Researcher: A helical proline marks this site on large ribosomal subunit protein eL20 from a Euryarchaeota archaeon. The binder is a nanobody, numbered sequentially rather than by an antibody scheme.

Target: MPMKVFRVKGTFPMGRSRKQPFEKEIAAEDEARAREILMSDLGSKHGAPRRRITIASVEEVSPAEVTSSLARAKAGIE

Starting nanobody: QVQLVESGGGLVQAGGSLRLSCAASGRTFNIYIMGWFRQAPGKERDIVAAILWASGNPYYADSVKGRFTISRDNAKNTVYLQMNSLKPEDTAVYYCNALSYHPGTGEIGGSWGQGTQVTVSS

Modelled complex:
């Protein structure tokens, strides 16, 4: 299966009462894999338990949008 | 860490043609997409064309459709931009871009070339 790019948005706990929003682009074969990668990343980097992570959306990003948006962001060019 | 080297720019009269090449070297595994951007003086760097590395499916800005063709050679890690029917408005520095991903973490990284000047005289 060819790799796709997914934009995953949601929140995870940070501190006692705070929910930290996140938005991340993930290369993965499908949505289920993108979710798994994200859950593992938030658990590893922020100690967020999986049950406390809320995924608000998972959307495939078109190749055209990936090129125009992510290329600018990664290179620091607006 | 992918290095990108563009070539093929130059001066050409309106209506003419040029072919740009961009060779990727270094850590070239897991390239997702390569493409060309251009930046004219006083303007932002804008997409021109892109190609999905695995499938070869191309994408073009409206301003170049029908005149420019992007292609790739996977064996050489090289992308090409054939530019036909050139107009003075196409004058810009053309930059090669590559986006790659880490296979274990899905993280996406990008690289830019140094740019090659294309000048189209009327």
């Amino acid at each position: 299966m060819p790799m796709k790019v997914f934009r995953v948005k949601g929140t995870f706990p940070m501190g006692r009462s705070r929910k930290q929003p996140f938005e991340k682009e993930i290369a993965a074969e499908d949505e289920a894999r993108a979710r798994e990668i994200l859950m593992s990343d938030l658990g590893s980097k922020h100690g967020a338990p999986r049950r406390r992570i809320t995924i608000a959306s998972v959307e495939e990003v078109s190749p055209a949008e990936v090129t125009s948006s992510l290329a600018r962001a990664k290179a620091g060019i607006e | 860490q992918v290095q990108l080297v563009e070539s093929g720019g130059g001066l050409v009269q309106a209506g003419g043609s040029l072919r740009l090449s961009c060779a990727a070297s270094g850590r070239t595994f897991n390239i997702y997409i390569m493409g060309w951007f251009r930046q004219a003086p006083g303007k932002e760097r804008d997409i021109v064309a892109a190609i999905l590395w695995a499938s070869g499916n191309p994408y073009y800005a409206d301003s170049v459709k029908g005149r420019f063709t992007i292609s790739r050679d996977n064996a050489k890690n090289t992308v090409y931009l054939q530019m036909n029917s050139l107009k003075p408005e196409d004058t810009a520095v053309y930059y090669c871009n590559a986006l790659s991903y880490h296979p274990g973490t899905g993280e996406i990284g990008g690289s830019w070339g140094q740019g090659t000047q294309v000048t189209v005289s009327s």

Modeller: That is the target's Pro63; the site also spans neighbouring helices and strands. All structures and outcomes here are computed, not measured. Each trial is compared with the best design so far, the reference.

Researcher: The binder's Tyr101, in CDR3, rests on the target's Met3 and Ala27. Is Y101M expected to increase affinity?

Modeller: No, a large decrease is expected, and no reliable pose emerges. In this setting the ring may supply a surface that methionine cannot.

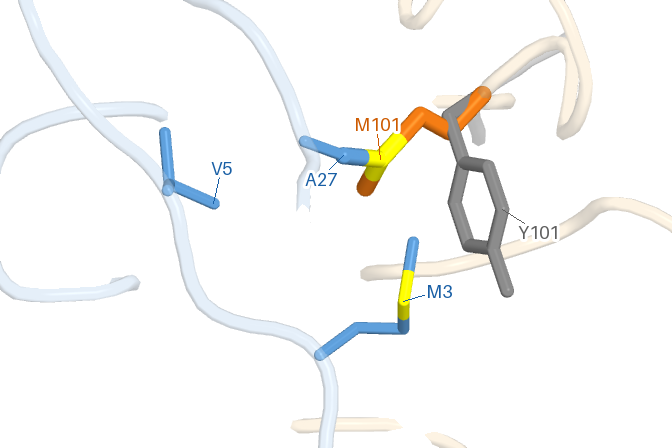
Y101M beside target Met3, Val5 and Ala27, with the old side chain gray, the new orange and target residues blue. In every panel, a dashed line is a polar contact in that particular model; the text goes by what most predictions agree on, which may be fewer bonds.

Researcher: CDR3's Glu107 lies near a like charge, the target's Asp41. Would E107W compromise the hold?

Modeller: Yes, it likely would. Tryptophan meets target Val5 and Ala27 and hydrogen-bonds to Glu25's backbone, but the pose shifts and binder Gly106 loses its backbone bond to Ala27. That loss may outweigh the gains.

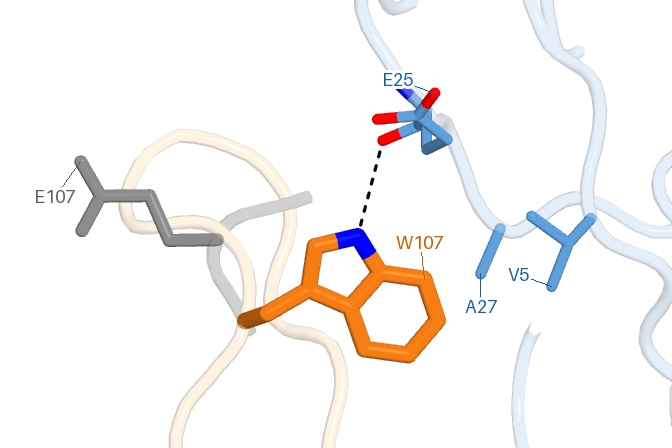
E107W near target Val5, Glu25 and Ala27, with the old binder laid onto the new pose.

Researcher: CDR3's Ile108 nestles against target Val5, Glu25, Ala27 and Leu70. Could I108Y boost binding?

Modeller: No, it likely reduces binding sharply. The placement becomes uncertain, perhaps because a rigid ring cannot fit between strands and helix.

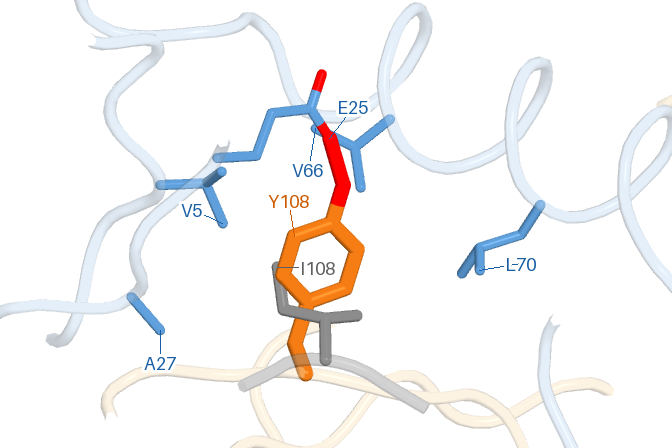
I108Y among target Val5, Glu25, Ala27 and Leu70.

Researcher: Leu52, in CDR2, leans on target Pro63. Does L52W make a better or worse binder?

Modeller: A far worse one is predicted, with no dependable pose. Tryptophan may be too bulky beside the proline.

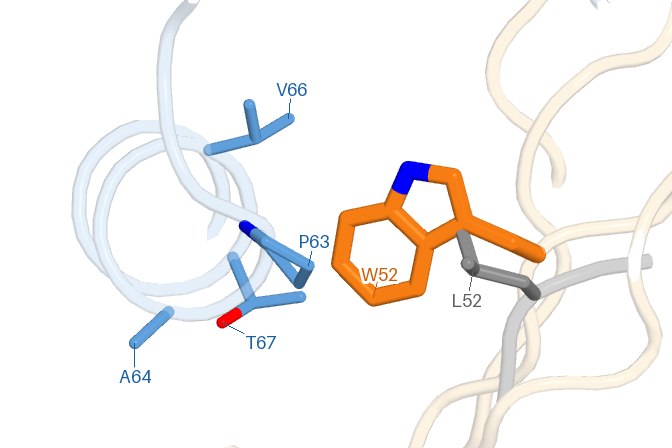
L52W near target Pro63, Val66 and Thr67.

Researcher: CDR3's Gly110 grazes target Lys74. Does G110D leave the target bound more firmly?

Modeller: Less firmly, by prediction, and the pose is unresolved. Despite the nearby positive charge, sheltering a carboxylate from water may cost too much.

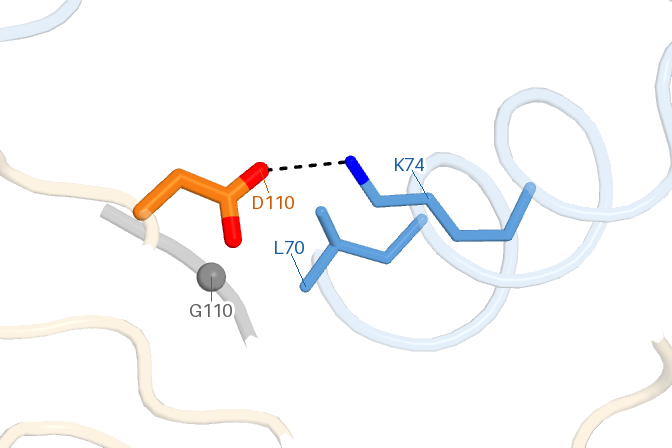
G110D beside target Leu70 and Lys74.

Researcher: Binder Gly106 hydrogen-bonds backbone to backbone with target Ala27. Should G106L raise affinity?

Modeller: No, a decrease is expected, without a trustworthy pose. The bond may need glycine's small size or backbone freedom.

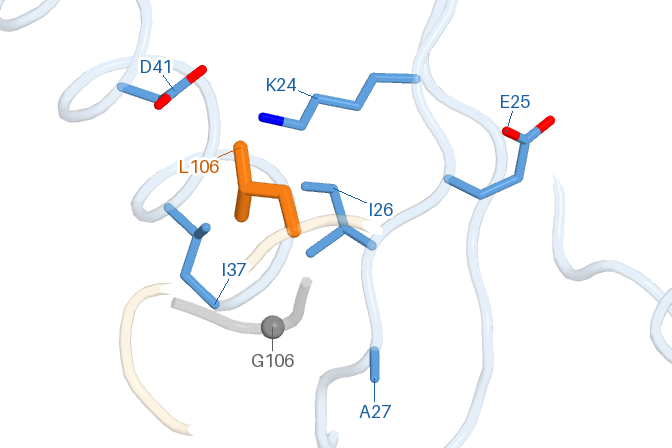
G106L near target Ile26, Ala27 and Ile37, with the variant laid onto the earlier pose.

Researcher: In CDR3, Leu99 contacts target Val66 and Leu70, Gly109 has no steady partner, and Gly110 grazes Lys74. Would L99I, G109Y and G110V together weaken the hold?

Modeller: Unlikely; it would probably tighten, and this becomes the reference. Ile99 keeps Val66, Tyr109 finds no lasting contact, and Val110 covers target Ala71 and Lys74. That added nonpolar surface may help, though no change is isolated.

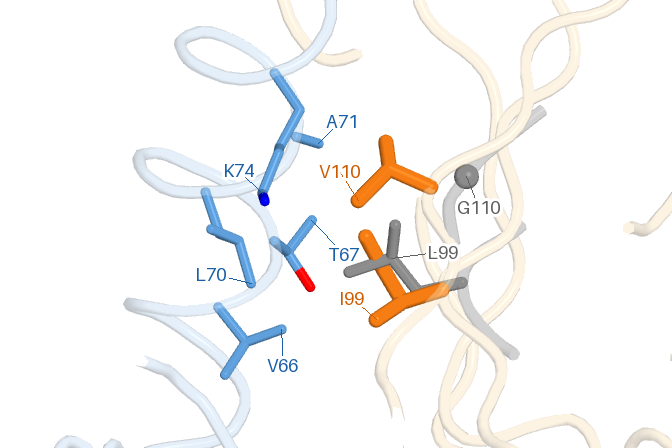
L99I and G110V along target Val66, Leu70, Ala71 and Lys74.

Researcher: Binder Ile99 now touches Val66, Ile108 the target strand from Glu25 to Ala27, and Val110 Ala71 and Lys74. Could I99W, I108M and V110Y boost binding?

Modeller: No, it likely stays level, so the reference stands. Trp99 keeps Val66, Met108 adds Val5, and Tyr110 hydrogen-bonds to Glu25. But the pose shifts, parting binder Ile33 from Pro63 and Trp112 from Ala71, so gains and losses may cancel.

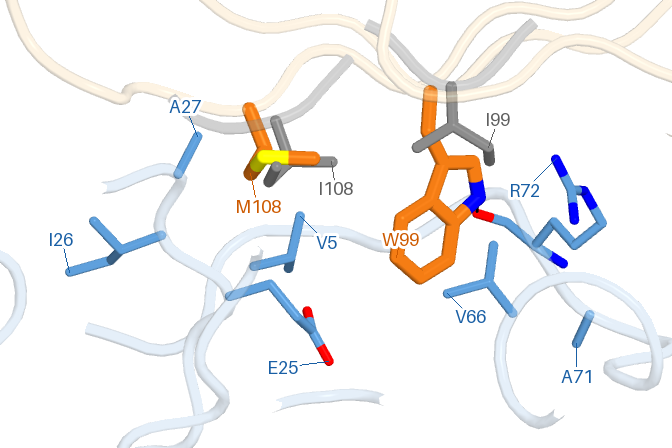
I108M and I99W near target Val5, Glu25, Ala27 and Val66.

Researcher: CDR3's Gly104 brushes target Arg33. Is the binder better or worse with G104L?

Modeller: Neither; it is predicted to stay comparable and is not kept. Leu104 makes a backbone hydrogen bond to Arg33, so its side chain probably adds little.

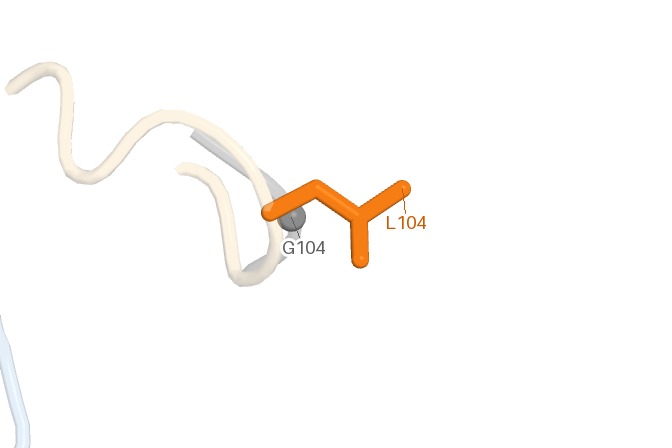
G104L, with no target residue close enough to be drawn.

Researcher: Binder Ile99 sits against target Val66. Does I99V give a firmer grip?

Modeller: A similar grip is predicted, and isoleucine stays. Valine touches Val66 and Leu70, suggesting that either branched hydrophobic residue serves.

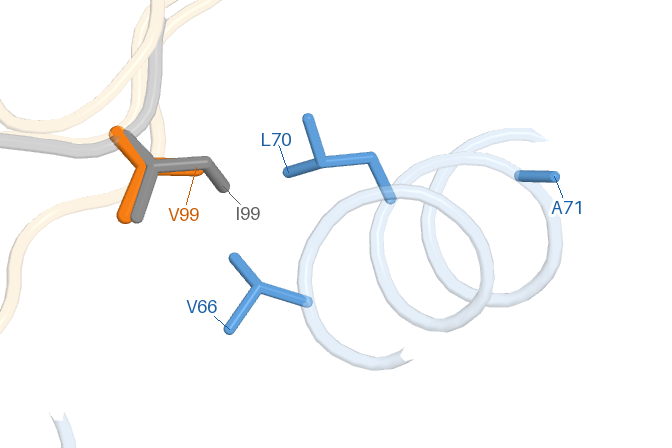
I99V beside target Val66, Leu70 and Ala71.

Researcher: CDR1's Tyr32 contacts target Val5 and Val66, Ile99 Val66, and Tyr101 Met3 and Ala27. Are Y32M, I99R and Y101H expected to increase affinity?

Modeller: No, a steep decrease is expected, with no convincing pose. Arginine's charge may suit this nonpolar patch poorly, but any of the changes could contribute.

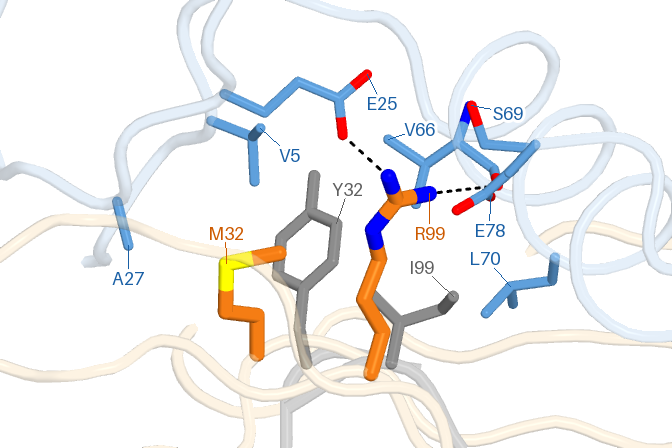
I99R and Y32M near target Val5, Val66 and Leu70.

Researcher: CDR1's Ile33 rests on target Pro63. Would I33A compromise the hold?

Modeller: Unlikely; it would probably tighten, giving a new reference. Alanine only skims target Thr67, while the binder's framework Phe37 and Ile47 gain Ser68, and Tyr59 gains Ala64. Some other contacts lapse, but removing bulk may let the helix seat better.

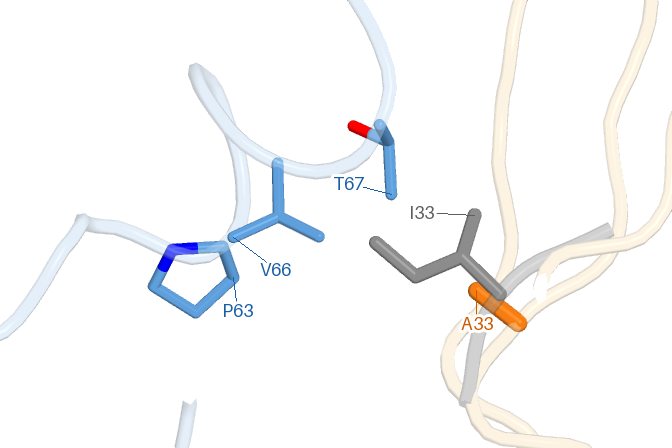
I33A near target Pro63, Val66 and Thr67.

Researcher: Binder Tyr101 still covers target Met3 and Ala27. Could Y101M boost binding on this reference?

Modeller: No, it likely reduces binding greatly. Methionine reaches Val5 and Ala27 but leaves Met3, and binder Glu107 loses a salt bridge it had formed with target Lys24. Uncovering Met3 may be the cost.

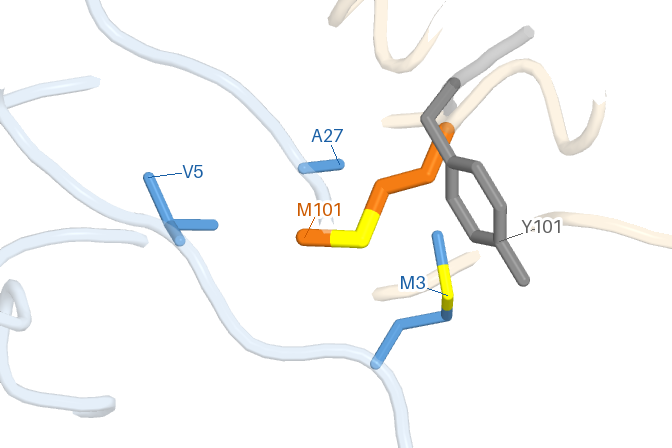
Y101M beside target Met3, Val5 and Ala27.

Researcher: CDR2's Tyr59 contacts target Pro63 and Ala64, Ile99 spans Val66, Thr67 and Ala71, and Gly104's backbone now bonds to Arg33. Do Y59W, I99M and G104Q make a better or worse binder?

Modeller: A much worse one is predicted. Trp59 loses Pro63, Met99 trades Thr67 for Leu70, and Gln104 loses the bond. Salt bridges from binder Glu44 and Asp46 to target Arg72 also vanish. The losses are too widespread to blame one change.

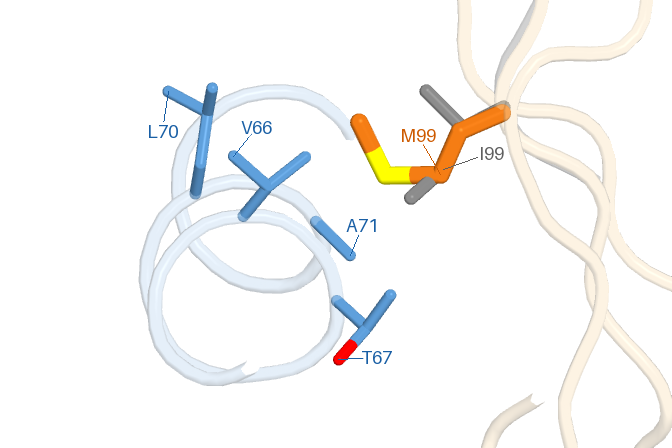
I99M against target Val66, Thr67, Leu70 and Ala71.

Researcher: Binder Tyr32 touches target Val5 and Val66, Tyr101 Met3 and Ala27, and Gly104 Arg33. Is the target held more firmly with Y32F, Y101D and G104K?

Modeller: Far less firmly, by prediction, with no settled pose. Aspartate on a nonpolar patch and lysine near arginine are both plausible, unseparated causes.

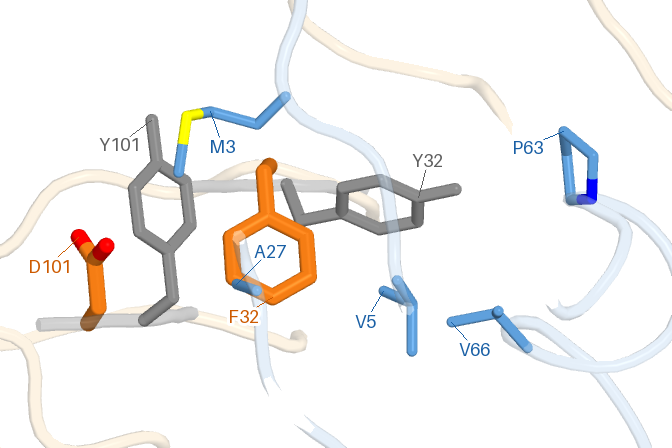
Y32F and Y101D near target Met3, Val5, Ala27 and Val66, with the variant laid onto the earlier pose.

Researcher: Binder Tyr59 lies on target Pro63 and Ala64, CDR3's Asn97 grazes Ala71, and Tyr101 covers Met3 and Ala27. Should Y59V, N97R and Y101N increase affinity?

Modeller: No, a large drop is expected, and no credible pose appears. Losing both rings may strip away packing, though the added charge could matter too.

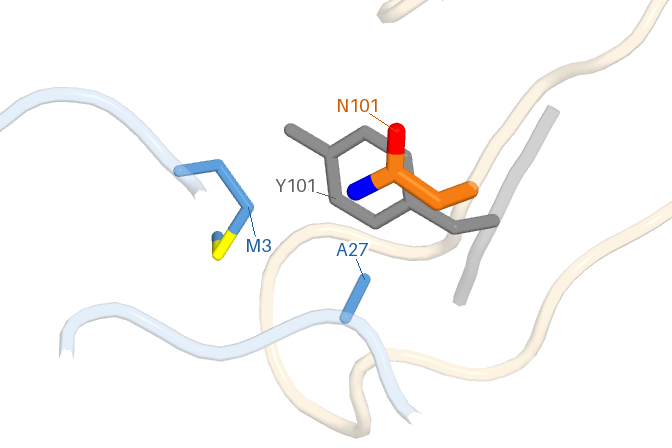
Y101N beside target Met3 and Ala27.

Researcher: Binder Ile99 spans target Val66, Thr67 and Ala71. Would I99S loosen the hold?

Modeller: Yes, probably severely. Serine keeps no steady contact, and seems too small and polar to cover this helix face.

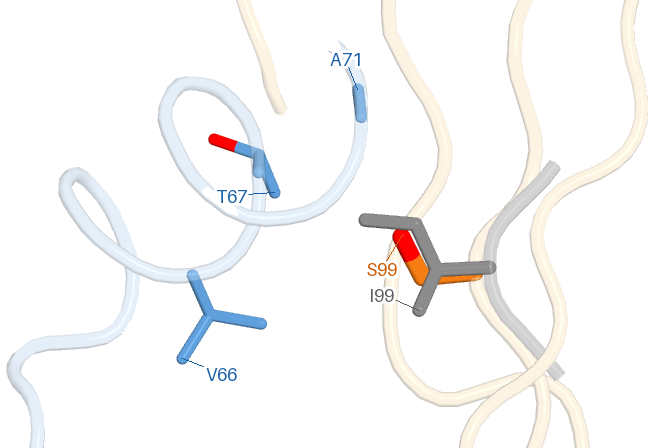
I99S near target Val66, Thr67 and Ala71.

Researcher: CDR1's Phe29 and CDR3's His102 lack steady target contacts, while Tyr101 covers Met3 and Ala27. Could F29S, Y101M and H102N boost binding?

Modeller: Yes, they likely do, and this becomes the reference. Met101 keeps Ala27, Ser29 and Asn102 make no steady contact, and binder Pro103 takes over Met3. Since Y101M alone is predicted to hurt badly, one or both companion changes evidently compensate, perhaps by reshaping the loop.

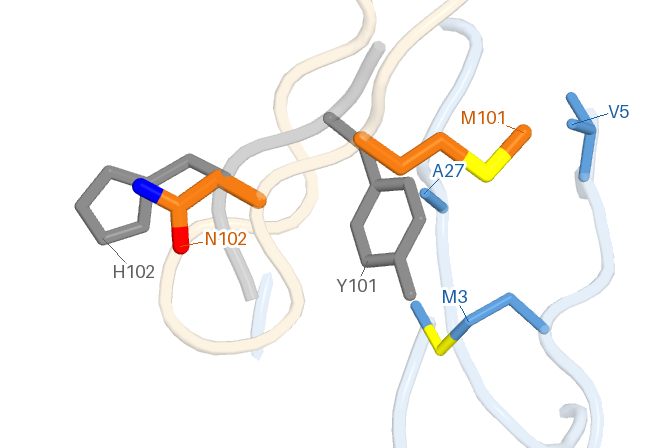
Y101M and H102N near target Met3, Val5 and Ala27.

Researcher: Binder Ile108 contacts target Val5, Glu25, Ala27 and Lys74. Is I108L better or worse?

Modeller: Worse, by prediction, so isoleucine stays. Leucine keeps the others but loses Ala27, suggesting that where the side chain branches matters.

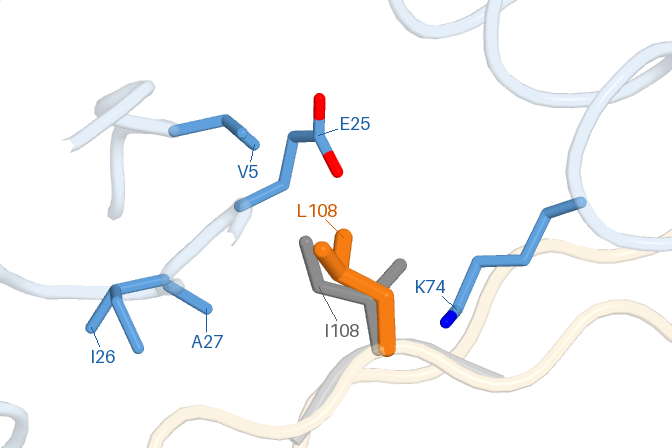
I108L among target Val5, Glu25, Ala27 and Lys74.

Researcher: Which design is best overall?

Modeller: The one carrying F29S, I33A, L99I, Y101M, H102N, G109Y and G110V. It is predicted to bind far better than the start, with a confidently modelled interface.

Final nanobody: QVQLVESGGGLVQAGGSLRLSCAASGRTSNIYAMGWFRQAPGKERDIVAAILWASGNPYYADSVKGRFTISRDNAKNTVYLQMNSLKPEDTAVYYCNAISMNPGTGEIYVSWGQGTQVTVSS

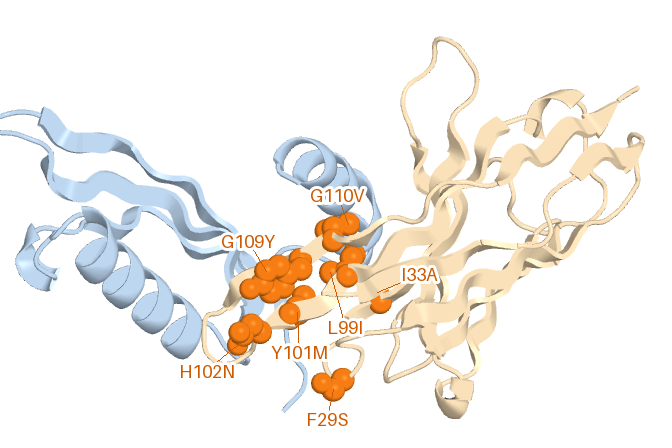
The final complex, with the target pale blue, the binder pale orange and changed side chains as orange spheres.

Researcher: What does this target want from a binder?

Modeller: The predictions favor well-fitted nonpolar side chains. Along the target's helices, that means binder Leu52 and Tyr59 at Pro63, a small alanine at 33, isoleucine or valine at 99 against Val66, and Val110 over Ala71 and Lys74. The framework supports these with Phe37 and Ile47 on Ser68, and Asp46 paired with Arg72.

At the target's strands, they favor Ile108 and Gly106's backbone bond to Ala27. They also favor covering Met3, with Tyr101 or, in the design combining Ser29, Met101 and Asn102, with Pro103.

They argue against tryptophan at binder positions 52 or 107, leucine at 106, tyrosine or leucine at 108, serine at 99, aspartate at 110, and Y101M on its own.